The target is the UPF0225 protein YchJ.

Target sequence: MSQLCPCGSAVEYSLCCHPYVSGEKVAPDPEHLMRSRYCAFVMQDADYLIKTWHPSCGAAALRAELMAGFAHTEWLGLTVFEHCWQDADNIGFVSFVARFTEGGKTGAIIERSRFLKENGQWYYIDGTRPQFGRNDPCPCGSGKKFKKCCGQ

Starting minibinder sequence: MSELEREIRRALEGKDVRFRRLVLRLVKKLRRMMERIWISPQVFEVILAGVVAKYSDILSEDEQEVLRRVLYAAFDYLLEEKLRRRRRQ

Co-folded model of the target and the binder:
Amino acid sequence: MSQLCPCGSAVEYSLCCHPYVSGEKVAPDPEHLMRSRYCAFVMQDADYLIKTWHPSCGAAALRAELMAGFAHTEWLGLTVFEHCWQDADNIGFVSFVARFTEGGKTGAIIERSRFLKENGQWYYIDGTRPQFGRNDPCPCGSGKKFKKCCGQ
Amino acid sequence: MSELEREIRRALEGKDVRFRRLVLRLVKKLRRMMERIWISPQVFEVILAGVVAKYSDILSEDEQEVLRRVLYAAFDYLLEEKLRRRRRQ
Repeated sequence: MSQLCPCGSAVEYSLCCHPYVSGEKVAPDPEHLMRSRYCAFVMQDADYLIKTWHPSCGAAALRAELMAGFAHTEWLGLTVFEHCWQDADNIGFVSFVARFTEGGKTGAIIERSRFLKENGQWYYIDGTRPQFGRNDPCPCGSGKKFKKCCGQ
Repeated sequence: MSELEREIRRALEGKDVRFRRLVLRLVKKLRRMMERIWISPQVFEVILAGVVAKYSDILSEDEQEVLRRVLYAAFDYLLEEKLRRRRRQ
């Protein structure tokens, strides 16, 4: 059974994020890591999220909360709209929109995620909420204004 | 008093006492979690979904929506508070 990767790459999951989520390969840069972590939310894989989180962040303590919430959030798509890193850098950023439903209503998470390279491997650190003007083009790429799309 | 507490009180004005107590307890729990753990917007959404689901059998649709709005506002405030502390150090 082939399915396109939930991360929106238009590549089959088995050839896109599955090698990272399964542990066969290590994500080579912050964008690959962020896309694979999005797939872990879709697949309800708390262990992959915790494994790829920098250990200093205390994410292991969230396992029960993640497991309790995964089934109540349906992820509808991912758009990566900004990234900033170079091979020589130890810090990188990826900004994305993740659309979802919860309680029968749709919403969007907009996050600027920070990544740290340590011992040759990228880890997720934290994320913040970037701001958009109401009339800005929506970062999801719909062609709509933010206020009429992800800013509802 | 903090802007967070004032915003919460405005959002809860006129609501049932049991509901108001529940929301305040959940905000305190969120604050404790965020003091020890860095919780991102995407992770918070999953946690929030689980909290709403846990209480969905005793909360009306309107109460569930108020709960979501209050906890989102609390999360945003607490995240900014944590970022401010990091910069001051």

All structures and binding changes here are computed predictions, not measurements.

## Mutant 1: Y72M

Tyr72, in the binder's fourth helix, rests against the target's Arg129. How is Y72M expected to change binding?

Prediction: It leaves binding about as it is. Met72 only grazes Arg129, while binder Gln42 gains contact with target Ile109. The aromatic ring seems dispensable, and the starting design remains the baseline.

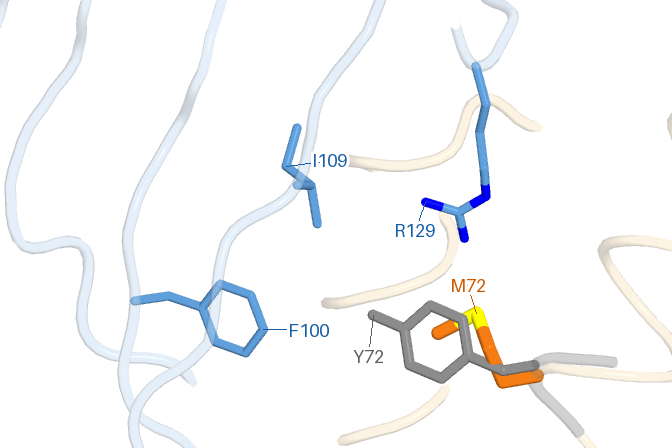
Y72M near target Phe100, Ile109 and Arg129, with the old side chain in gray, the new one in orange and target residues in blue. In every panel, a dashed line is a polar contact in that particular model; the description keeps to bonds found in a majority of the models.

## Mutant 2: I37V and L79Y

Ile37, in a binder loop, touches the target's Gly58, Ala61 and Leu62. Leu79, in the fourth helix, skims target Gly127 and Thr128. Is it true, as my colleague thinks, that I37V with L79Y is predicted to bind more poorly than the baseline?

Prediction: No, modelled binding is stronger, and this mutant becomes the baseline. Val37 keeps Gly58 and Leu62, while Tyr79 hydrogen-bonds to the Gly127 backbone and lies against target Arg129. Among other shifts, binder Glu80 gains a salt bridge to Arg129, and binder Pro41 and Gln42 lose some contacts. The new polar interactions may help, but neither mutation can be credited alone.

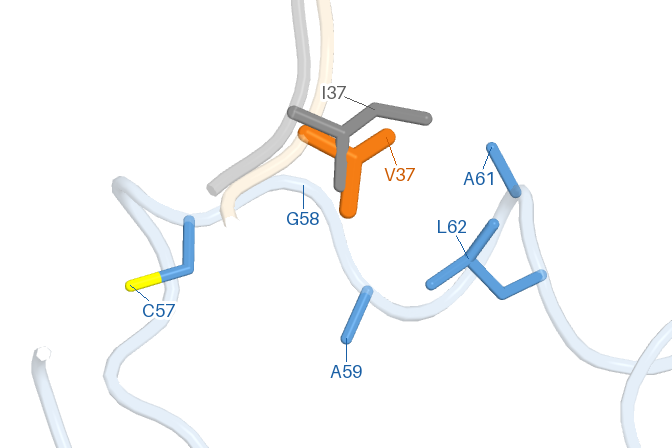
I37V beside target Gly58, Ala61 and Leu62.

## Mutant 3: L83I

Leu83, in the binder's fourth helix, just brushes the target's Gly127 and Thr128. Does L83I raise, lower or preserve predicted binding?

Prediction: It preserves it. Ile83 settles against Thr128, apparently too modest a change to matter, and the baseline keeps leucine.

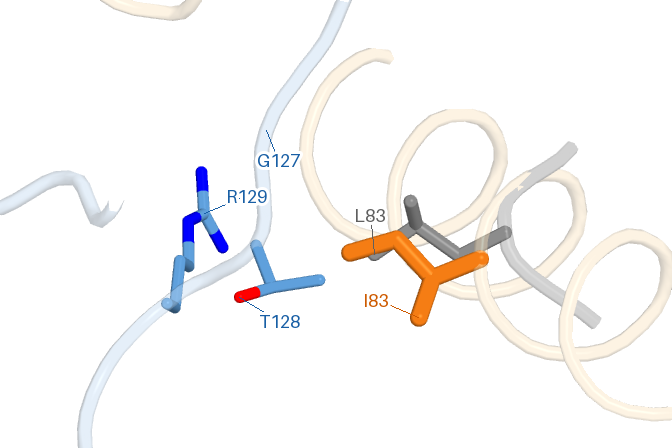
L83I beside target Gly127, Thr128 and Arg129.

## Mutant 4: V43A

Val43, in the binder's third helix, contacts the target's Phe41, Trp53 and Leu66. Would dropping V43A from the panel mean missing a better predicted binder?

Prediction: Yes, it is expected to bind better, and V43A joins the baseline. Ala43 keeps both aromatic neighbours but loses Leu66. Binder Trp38 gains a backbone hydrogen bond to Trp53, and binder Pro41 regains contact with target Glu111. Alanine is small and favors helices, so it may let this segment sit more comfortably on the hydrophobic patch.

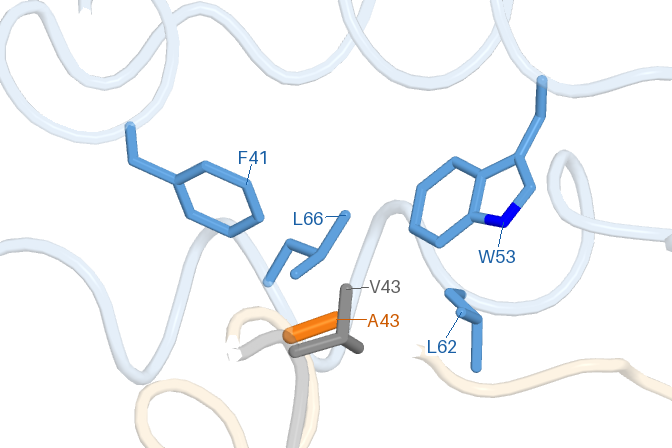
V43A among target Phe41, Trp53, Leu62 and Leu66.

## Mutant 5: P41H and E45Y

In the binder's third helix, Pro41 touches target Glu111, and Glu45 lies against target Phe100 and Ile109. What do P41H and E45Y together do to computed binding?

Prediction: They leave it much the same, and neither is kept. His41 hydrogen-bonds to Glu111, and Tyr45 has the same partners as the glutamate. Binder Trp38 loses its hydrogen bonds to target Trp53 and Tyr124, so gains and losses may cancel.

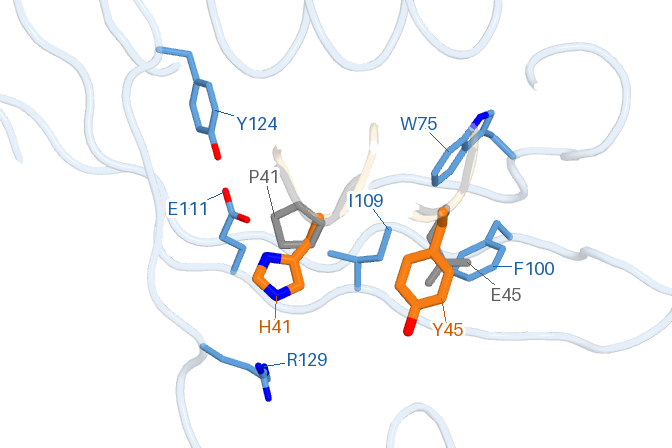
P41H and E45Y with target Phe100, Ile109 and Glu111.

## Mutant 6: V37D

The binder's loop residue Val37 sits against the target's Gly58 and Leu62. My colleague expects V37D to bind more poorly than the baseline. Does the prediction agree?

Prediction: Yes, modelled binding is weaker, so valine stays. Asp37 keeps Gly58 but loses Leu62, and binder Trp38 loses its backbone hydrogen bond to target Trp53. A carboxylate is costly to strip of water and probably makes a poor partner for the nonpolar leucine.

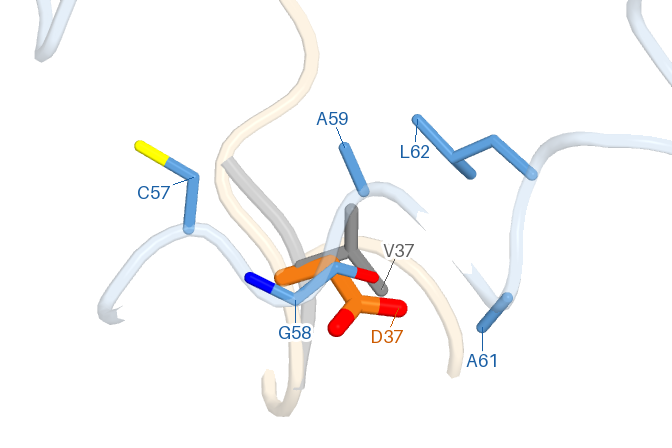
V37D near target Gly58 and Leu62.

## Mutant 7: W38E and L83I

Trp38, in the same binder loop, contacts the target's Cys57, Tyr124 and Asp126. It hydrogen-bonds to Tyr124 and, through its backbone, to target Trp53 and Cys57. Binder Leu83 now rests on target Thr128. Does W38E with L83I raise, lower or preserve predicted binding?

Prediction: The pair preserves it, and the baseline is unchanged. Glu38 loses Tyr124 and brings a negative charge near Asp126, but keeps both backbone bonds, which may matter more than the side chain. Ile83 stays on Thr128. New hydrogen bonds from binder Tyr79 and Arg86 could also compensate.

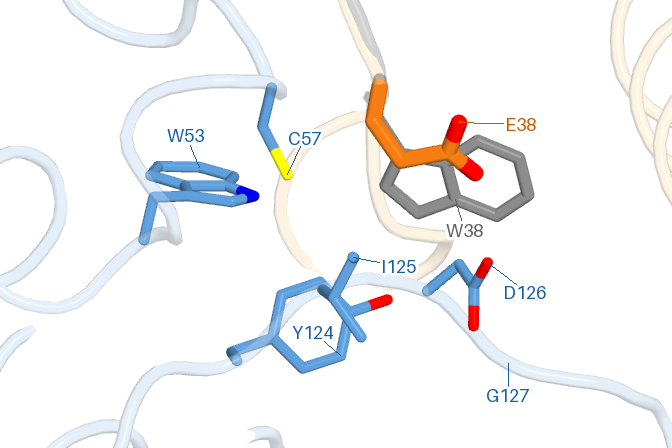
W38E with target Trp53, Cys57, Tyr124 and Asp126.

## Mutant 8: Y79M

Binder Tyr79 hydrogen-bonds to the backbone of target Gly127 and leans on target Arg129. If I leave Y79M off the panel, do I miss a better predicted binder?

Prediction: No, expected binding is about the same, and tyrosine stays. Met79 has no lasting target contact, while binder Trp38 reaches Gly127 and binder Glu45 reaches target Trp75. The tyrosine's interactions appear replaceable in this baseline.

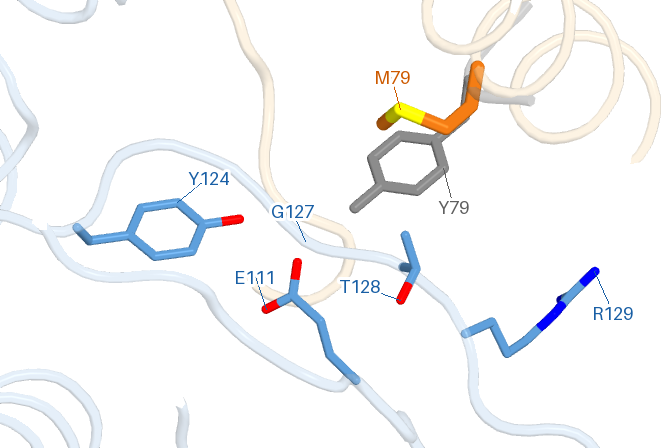
Y79M near target Gly127, Thr128 and Arg129.

## Mutant 9: G50W

Gly50, in the binder's third helix, scarcely reaches Ala68, Gly69 and His72 on a target helix. How does G50W change modelled binding?

Prediction: It makes little difference and is not carried forward. Trp50 lies against all three residues, so there seems to be room for a large ring. Binder Trp38 loses its hydrogen bonds to target Trp53 and Tyr124, perhaps offsetting the added packing.

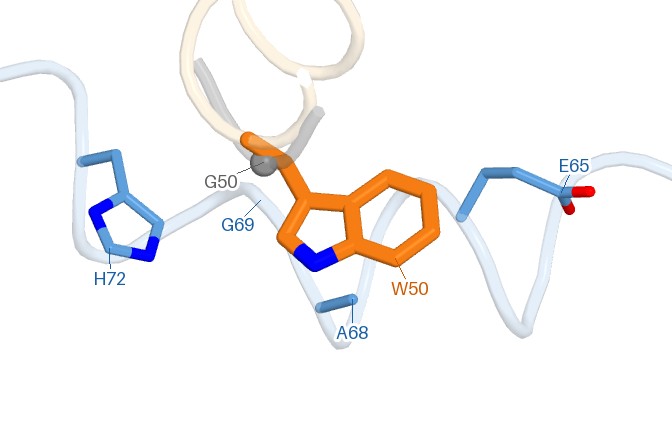
G50W facing target Ala68, Gly69 and His72.

## Mutant 10: V37I

Binder Val37 touches the target's Gly58 and Leu62, and V37I restores the starting residue. Is my colleague right to expect poorer binding than the baseline?

Prediction: No, computed binding is comparable, and valine remains. Ile37 recovers target Ala61, and binder Lys29 forms a salt bridge with target Glu65. Either hydrophobic side chain seems to serve, which casts doubt on I37V as the sole source of the gain in mutant 2.

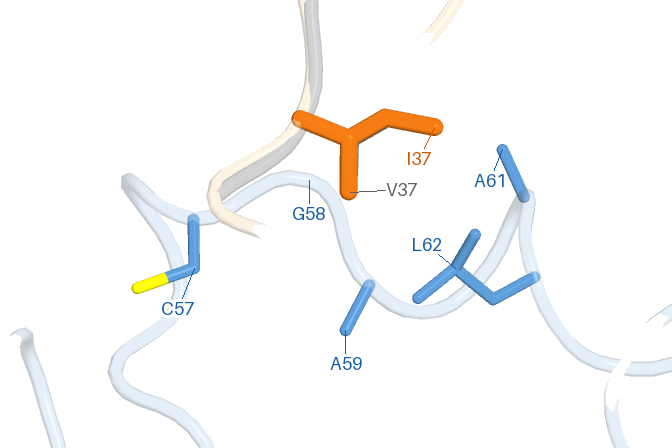
V37I beside target Gly58, Ala61 and Leu62.

## Mutant 11: P41R and R87P

Binder Pro41 contacts target Glu111, while Arg87, late in the fourth helix, grazes target Thr128. Is P41R with R87P predicted to raise, lower or preserve binding?

Prediction: Binding is preserved, and neither mutation is kept. Arg41 forms a salt bridge with Glu111, touches target Ile109 and hydrogen-bonds to the backbone of target Gly127. Pro87 makes no stable contact. Repulsion between Arg41 and target Arg129, along with the loss of binder Trp38's bonds to target Trp53 and Tyr124, may cancel the gains.

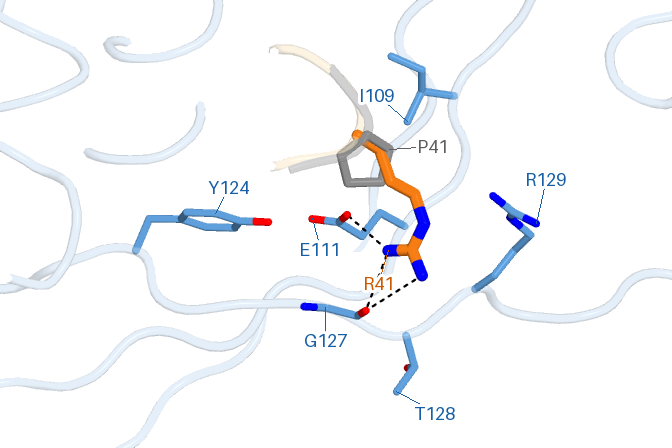
P41R among target Ile109, Glu111, Gly127 and Arg129.

## Mutant 12: F75N and R86Q

In the binder's fourth helix, Phe75 brushes target Arg129, and Arg86 forms a salt bridge with target Asp126 while lying near the like-charged target Arg114. Would skipping F75N with R86Q mean overlooking a better predicted binder?

Prediction: No, drop it, as modelled binding declines. Asn75 has no steady partner on the target, and Gln86 hardly reaches Asp126. The lost salt bridge is a plausible cause, but removing the phenylalanine could also unsettle the binder's fold, and the two effects cannot be separated.

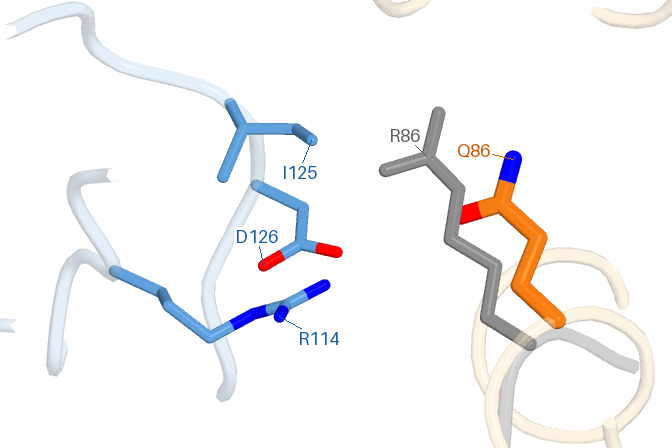
R86Q near target Arg114, Ile125 and Asp126.

## Mutant 13: E65M

The binder's own Glu65, in its fourth helix, forms a salt bridge with the target's Lys105. Briefly, how does E65M affect predicted binding?

Prediction: It leaves binding essentially as it is, and the baseline stands. Met65 makes no persistent target contact. The salt bridge probably contributes little, as is common when water competes for both charges.

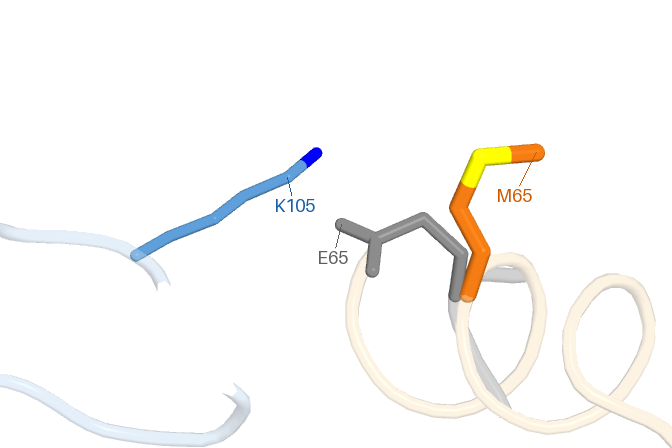
E65M opposite target Lys105.

## Mutant 14: G50V

Binder Gly50 makes only glancing contact with the target's Ala68, Gly69 and His72. Is it true, as my colleague suspects, that G50V is predicted to bind more poorly than the baseline?

Prediction: Yes, computed binding falls, so glycine stays. Val50 contacts all three residues, but binder Val37 loses target Gly58, and binder Trp38 loses its bonds to target Trp53 and Tyr124. Neither size nor those lost bonds explains this alone, since the tolerated G50W is larger and loses them too. Valine's branching close to the backbone may fit poorly where the two helices meet.

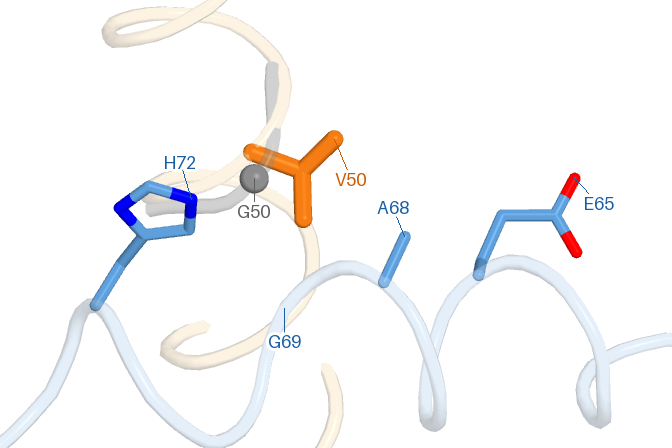
G50V facing target Ala68, Gly69 and His72.

## Mutant 15: K29S

Lys29, in the binder's second helix, only just reaches the target's Glu65. Does K29S raise, lower or preserve modelled binding?

Prediction: It preserves it, and the baseline keeps lysine. Ser29 has no consistent target contact, suggesting that this position is peripheral.

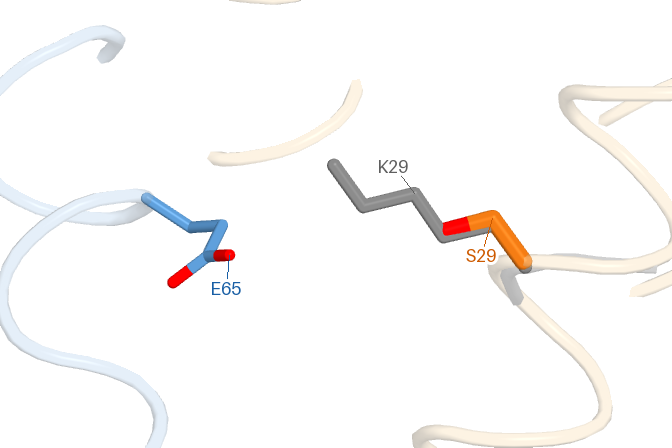
K29S near target Glu65.

## Mutant 16: Q42M and Y79L

Gln42, in the binder's third helix, nestles against the target's Phe41, Trp75 and Ile109. Binder Tyr79 engages target Gly127 and Arg129. If I drop Q42M with Y79L, do I lose a better predicted binder?

Prediction: No, the pair is expected to bind about the same and is not kept. Met42 retains those neighbours and adds target Tyr38, Phe96 and Ala98, while Leu79 loses the Gly127 hydrogen bond and merely skims Arg129. Methionine seems compatible with this aromatic pocket, but whether it helps alone is unknown.

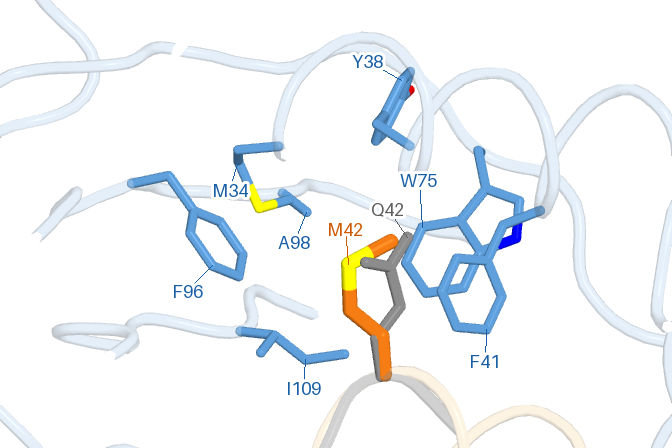
Q42M among target Tyr38, Phe41, Trp75, Phe96, Ala98 and Ile109.

## The resulting design

The best design carries I37V, V43A and L79Y. It is predicted to bind better than the start, and its interface is modelled with confidence.

Final sequence: MSELEREIRRALEGKDVRFRRLVLRLVKKLRRMMERVWISPQAFEVILAGVVAKYSDILSEDEQEVLRRVLYAAFDYLYEEKLRRRRRQ

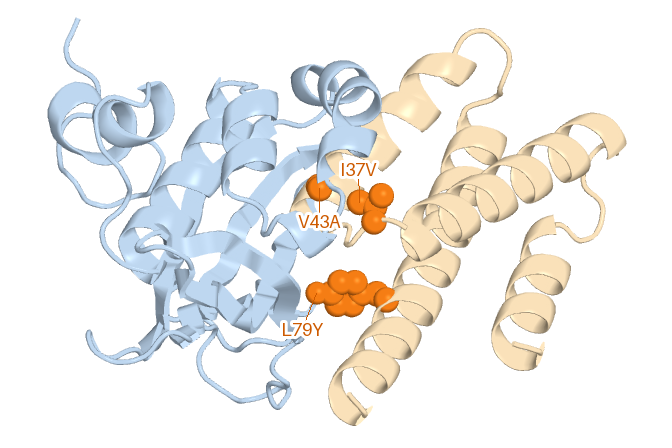
The whole final complex, with the target in pale blue, the binder in pale orange and the side chains changed by I37V, V43A and L79Y as orange spheres.

The predictions favor an interface built on the binder's loop at positions 37 to 40 and its third helix, where Gln42, Ala43 and Val46 meet the hydrophobic surface around target Phe41. Alanine is preferred to valine at binder position 43, the only mutation that improves predicted binding on its own. Position 37 suits valine or isoleucine against target Leu62, while position 38 offers backbone hydrogen bonds that do not require tryptophan.

Along the binder's fourth helix, the predictions favor keeping Phe75 together with Arg86, which pairs with target Asp126. Tyrosine fits at binder position 79 but is not essential, and positions 29, 65, 72 and 83 tolerate the replacements tried. The changes to avoid are aspartate at 37, valine at 50, and F75N combined with R86Q. Added contacts alone do not ensure better predicted binding, particularly when the binder's loop loses its own in exchange.